# Interface replacements in a minibinder against a Boletales BRCT domain-containing protein

The surface covered by the binder lay on a BRCT domain-containing protein from Boletales, represented here by what may be a single domain. It comprised several strands, their neighbouring loops and a proline-rich amino terminus.

Target sequence: MPPFYELAVARFGQSSSKPKWVIVVIFSPSSGHSLIYQIAGSSADYSMEAPQSVTLKEGENGYSGKVPVGLADSEKLHQLHATLASIPIVHGNSAWSSHNWVMEGISALRKVEGYHIDKHVTSQWVSERLGEK

Starting minibinder, 89 residues: SELRRAEEAAENLEALLDELASGRIEVTGKIVSAIAAWIRELIGYSPSIDRAVYAIARKARARVGDSTPEKRALRAVLDAAMREVRRRQ

The binder met this surface with its first helix, its second helix and the loop between them. All structures and outcomes were computed, and none was measured in an assay. Each variant was made from, and compared with, the best design at that point, termed the template. Replacements always refer to the binder.

## The strand surface and the Ser28–Ser30 loop

For predicted binding to the target, E19F was highly beneficial. Binder Glu19, in the first helix, had rested against target Gly70 and Leu71 and hydrogen-bonded to the Gly70 backbone, but it also lay near the like charge of target Glu6. Phe19 gave up the hydrogen bond and covered the target strand from Pro68 through Leu71. Relief of charge repulsion and a better nonpolar match probably accounted for the gain. This variant became the template.

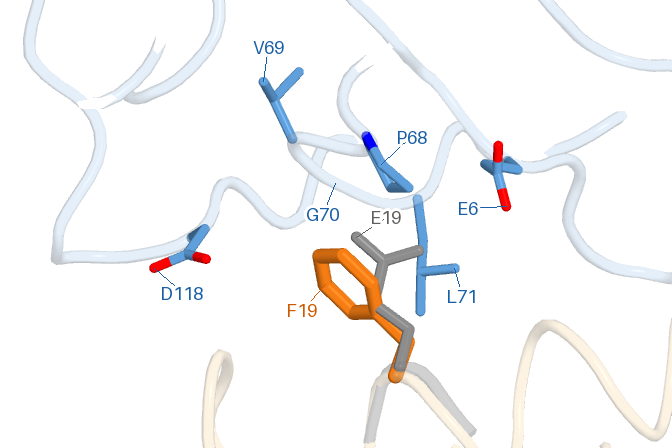
E19F beside target Glu6 and Pro68 through Leu71, with the old side chain in gray, the new one in orange and target residues in blue. Dashes in these pictures mark polar contacts in a single prediction; a bond that most other predictions lack is treated as absent in the text.

Predicted affinity after I31L was essentially unchanged. In the second helix, binder Ile31 had touched target Phe4 and His116, whereas leucine reached only Phe4. The position apparently tolerated a different hydrophobic shape, and the template was kept.

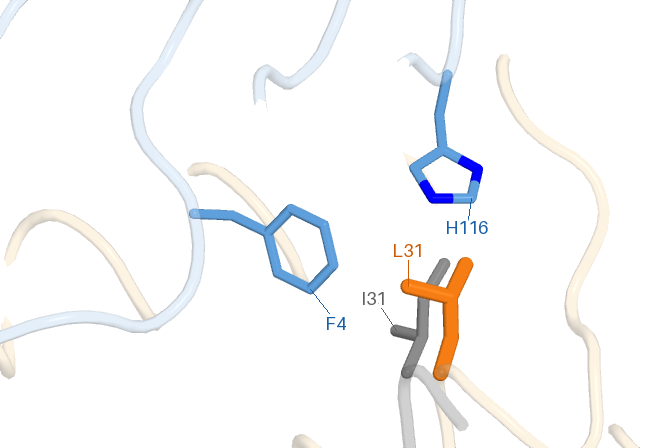
I31L with target Phe4 and His116.

The binder was next modified through E8L/E11K, and its modelled affinity fell sharply. In the first helix, Leu8 lay against target Ser28 as Glu8 had. Binder Glu11 had contacted target Pro29 and hydrogen-bonded to the side chain and backbone of Ser30, but Lys11 only grazed these residues. Lysine may have suited this loop poorly, although its effect could not be separated from that of E8L. Neither replacement was retained.

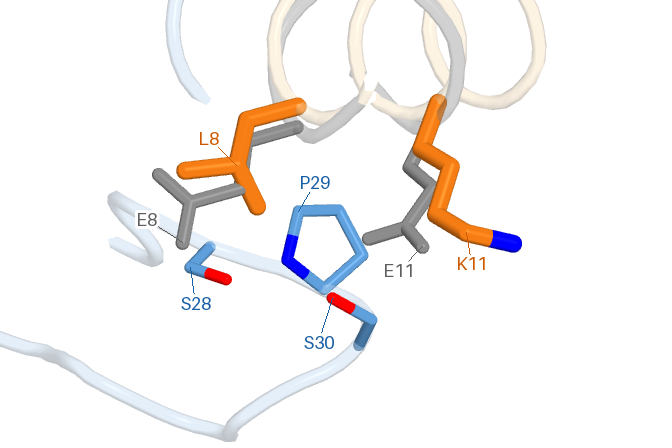
E8L/E11K beside target Ser28, Pro29 and Ser30.

## The binder loop and its flanking helices

Introducing R24Y greatly decreased the binder's predicted affinity. From the binder loop, Arg24 had formed a salt bridge with target Asp118, hydrogen-bonded to the Pro68 backbone and leaned on Trp125. Tyrosine kept only a packing contact with Asp118, and the first helix lost some contacts with the target's Ser28–Ser30 loop. Removing a positive charge beside the aspartate was a plausible cause, and the template kept Arg24.

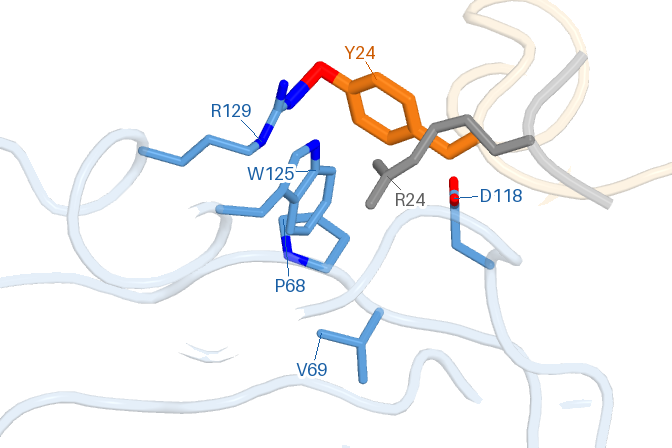
R24Y with target Pro68, Asp118 and Trp125.

For modelled binding, I31F was inconsequential. The larger ring preserved the second helix's contacts with target Phe4 and His116 and also reached Leu71, while binder Ala34 lost contact with target Pro3. Added hydrophobic bulk brought no evident net advantage, so Ile31 stayed.

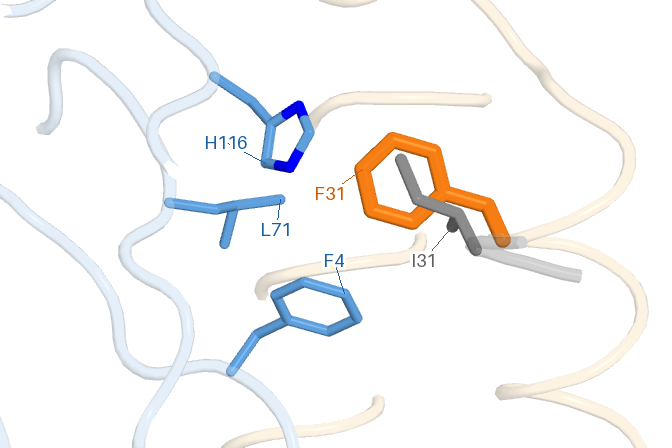
I31F among target Phe4, Leu71 and His116.

Computed affinity after N12Q/T28S was reduced. Binder Asn12, in the first helix, had sat against target Pro2 and Pro29 and hydrogen-bonded to the Phe27 backbone. The longer glutamine added contact with target Tyr5 and bonded to the Ile26 backbone instead. Binder loop residue 28 made no consistent target contact in either form. The shifted hydrogen bond was therefore the likelier cause, though N12Q was not tested alone. The pair was discarded.

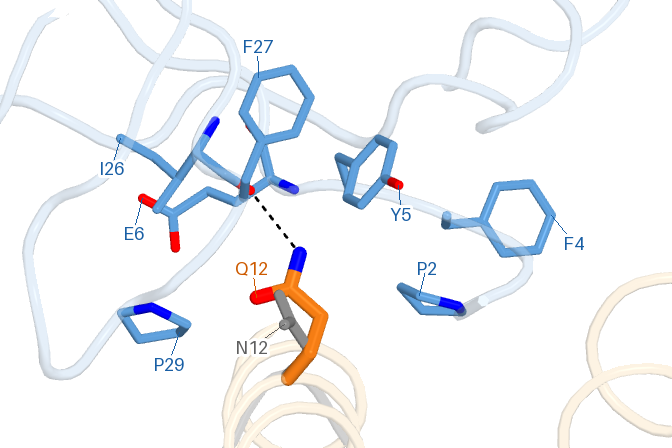
N12Q with target Pro2, Tyr5, Ile26, Phe27 and Pro29.

When the binder was modified through R24H, its predicted affinity fell. Histidine touched and hydrogen-bonded to target Asp118, but the salt bridge, the bond to the Pro68 backbone and the Trp125 contact were gone. As histidine is mostly uncharged at neutral pH, this suggested that a hydrogen bond could not stand in for a positive charge in the binder loop. The template was unchanged.

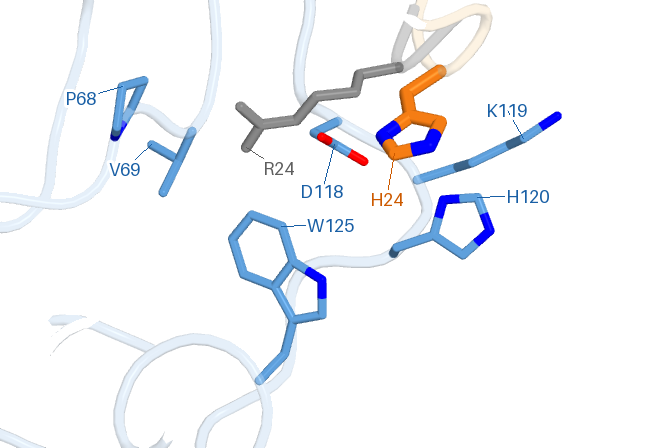
R24H beside target Pro68, Asp118 and Trp125.

## Around target Glu6, Pro29 and Asp118

Introducing A15V greatly increased the computed affinity. Binder Ala15, in the first helix, had scarcely reached target Glu6, whereas valine settled against it. Its branched side chain probably filled space that alanine had left open, outweighing a lost contact between binder Leu16 and target Phe4. A15V joined E19F in the template.

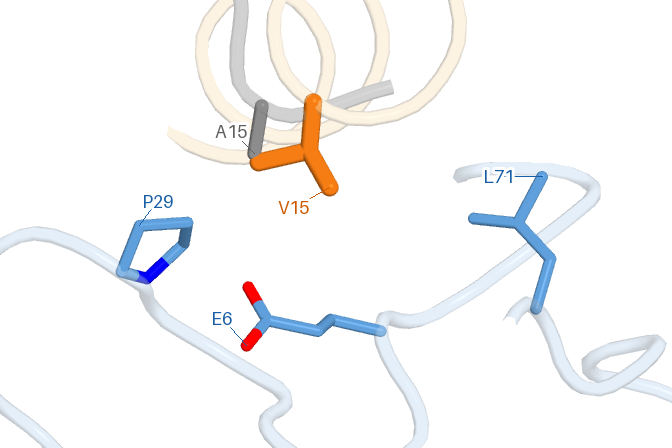
A15V with target Glu6, Pro29 and Leu71.

For predicted binding, E11Q made little difference. Like glutamate, binder Gln11 lay against target Pro29 and hydrogen-bonded to the side chain and backbone of Ser30. The negative charge thus appeared dispensable beside this uncharged loop. Glu11 remained in the template.

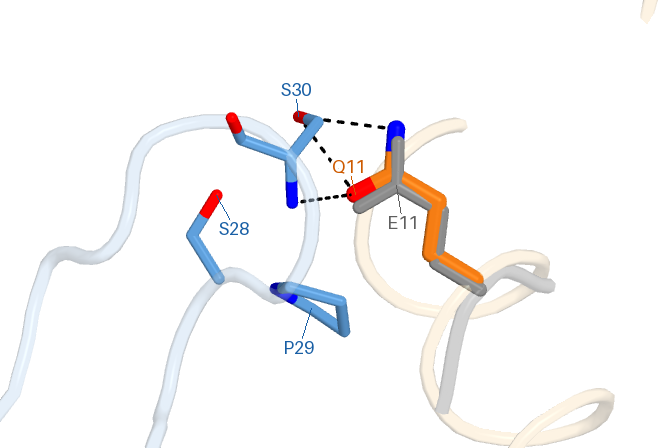
E11Q beside target Ser28, Pro29 and Ser30.

Modelled affinity after N12E was greatly reduced. Binder Glu12 contacted target Pro2, Tyr5 and Pro29, but exchanged the hydrogen bond to the Phe27 backbone for one to the Glu6 backbone. Both longer side chains tried here had lost the Phe27 bond, suggesting that asparagine's reach suited the site. A partly buried negative charge near target Glu6 may have added to the penalty. Asn12 was kept.

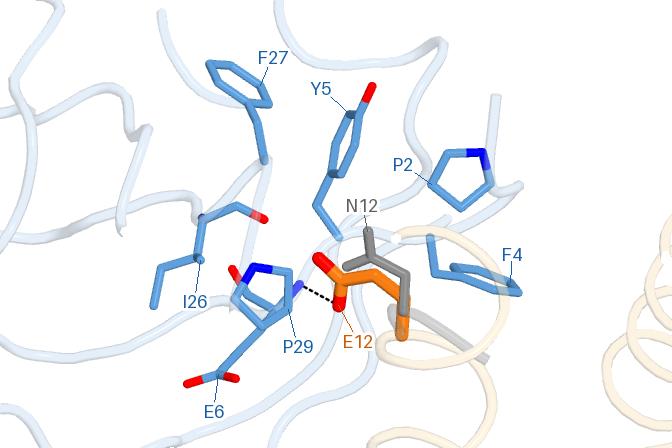
N12E with target Pro2, Tyr5, Glu6, Phe27 and Pro29.

The binder, now carrying Val15, was again modified through R24H, and its expected affinity fell. Histidine hydrogen-bonded to target Asp118, and its backbone bonded to that of target Lys119. These interactions apparently did not compensate for removing the charged arginine, which had paired with Asp118 and bonded to the Pro68 backbone. The replacement was not carried forward.

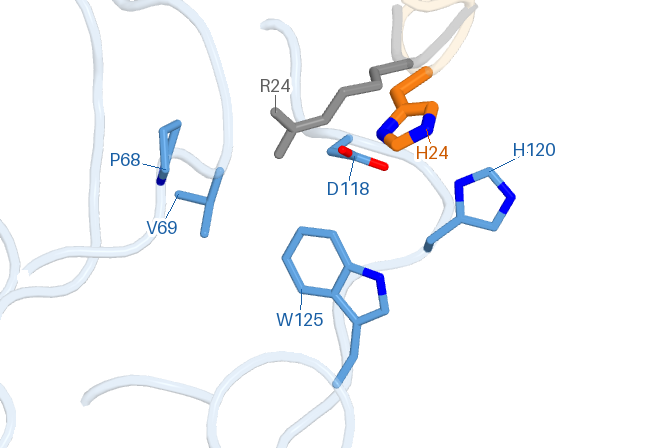
R24H with target Pro68, Val69, Asp118 and His120.

## The helix face over target Leu71

Introducing A9S/L16A increased the binder's predicted affinity. Both sites lay in the first helix. Residue 9 only brushed target Pro2 before and after, and Ala16 maintained the contact with target Leu71 that leucine had made. Elsewhere, binder Asn12 gained contact with target Tyr5, and binder Ala34 with target Phe4. A smaller residue 16 may have let the helices seat more closely, but neither replacement was tested alone. Both entered the template.

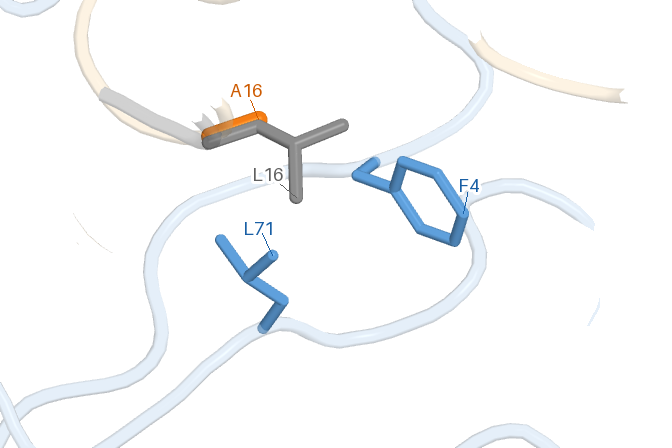
L16A beside target Phe4 and Leu71.

For computed binding, R4M/F19V was inconsequential. Binder residue 4, early in the first helix, had no stable target contact in either form. Val19 still covered target Gly70 and Leu71 but no longer reached Pro68 or Val69. Nearby contacts rearranged: binder Leu20 met target Leu71, and binder Arg24 touched target Trp125 while losing its bond to Pro68. An aromatic ring therefore seemed unnecessary at position 19, at least in this pairing. The template was kept.

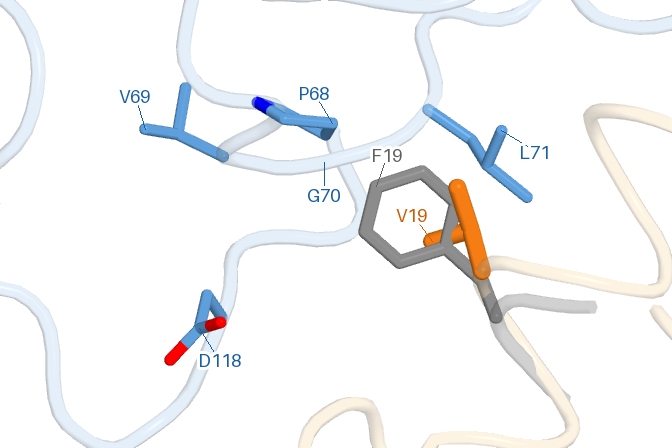
F19V over target Pro68, Val69, Gly70 and Leu71.

## Polar contacts with the target loops

Predicted affinity after R24K was about the same. In the binder loop, lysine lay against target Asp118 and formed a backbone-to-backbone hydrogen bond with Lys119, without arginine's salt bridge or its bond to Pro68. Set against tyrosine and histidine, this suggested that a flexible, positive side chain near Asp118 mattered more than those particular bonds. Arg24 stayed in the template.

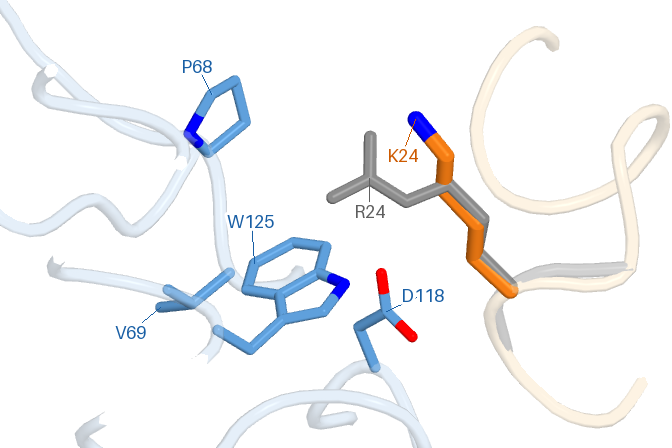
R24K with target Pro68, Asp118 and Trp125.

When the binder was modified through E11I, its modelled affinity held steady. Isoleucine remained against target Pro29 but could not hydrogen-bond to Ser30, and binder Asn12 lost contact with target Tyr5. The Ser30 bonds thus seemed expendable as long as residue 11 still covered Pro29, which lysine had hardly done. The replacement was not adopted.

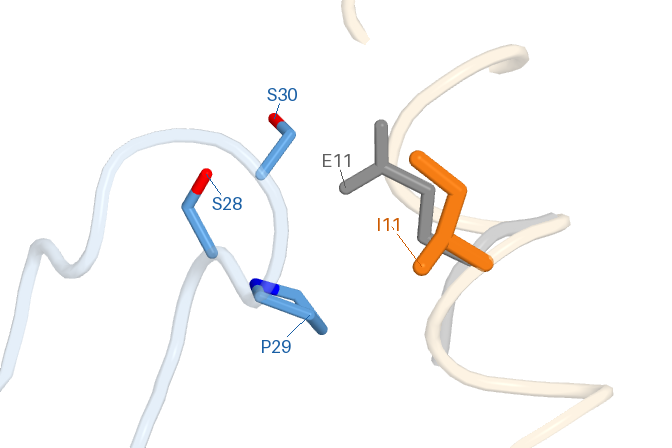
E11I beside target Ser28, Pro29 and Ser30.

Introducing R4Y/K30V left the predicted affinity essentially unchanged. Binder residue 4 again made no lasting target contact. In the second helix, Lys30 had formed a salt bridge with target Glu113, whereas valine had no steady partner. That bridge probably contributed little, as is common for ion pairs open to solvent. The template was retained.

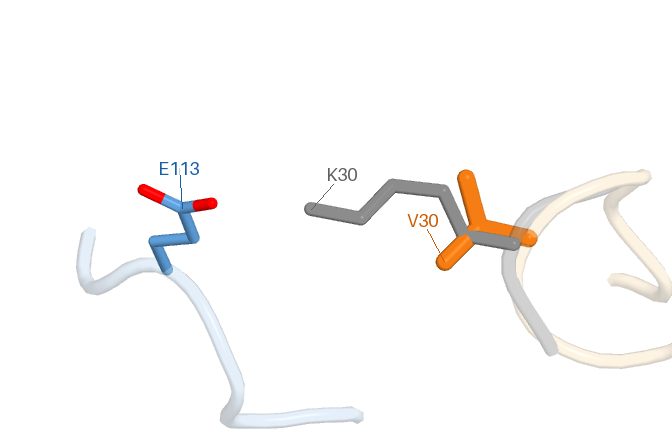
K30V with target Glu113.

## The interface as a whole

The best design overall carried A9S/A15V/L16A/E19F. Its predicted binding was far better than that of the starting design, and its interface was modelled with confidence.

Final sequence: SELRRAEESAENLEVALDFLASGRIEVTGKIVSAIAAWIRELIGYSPSIDRAVYAIARKARARVGDSTPEKRALRAVLDAAMREVRRRQ

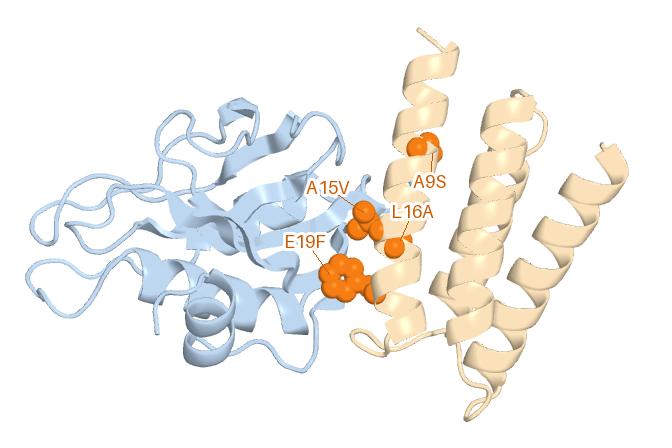
The final complex, with the target in pale blue, the binder in pale orange and side chains that differ from the start as orange spheres.

The predictions favoured a nonpolar first-helix face against the target strands, with valine at binder position 15 against target Glu6 and a hydrophobic residue at position 19 over target Gly70 and Leu71. Phenylalanine served there, as did valine in a paired variant. More bulk was not always preferred, since alanine at position 16, together with serine at position 9, outperformed the leucine-containing template.

Among polar binder residues, the predictions favoured Asn12, bonded to the target Phe27 backbone, and arginine or lysine at position 24 beside target Asp118. Binder position 11 accepted glutamate, glutamine or isoleucine, position 31 accepted each hydrophobic residue tried, and positions 4 and 30 appeared permissive. The features to avoid in the binder, according to the models, were glutamate at position 12 or 19, tyrosine or histidine at position 24, the E8L/E11K combination and probably glutamine at position 12.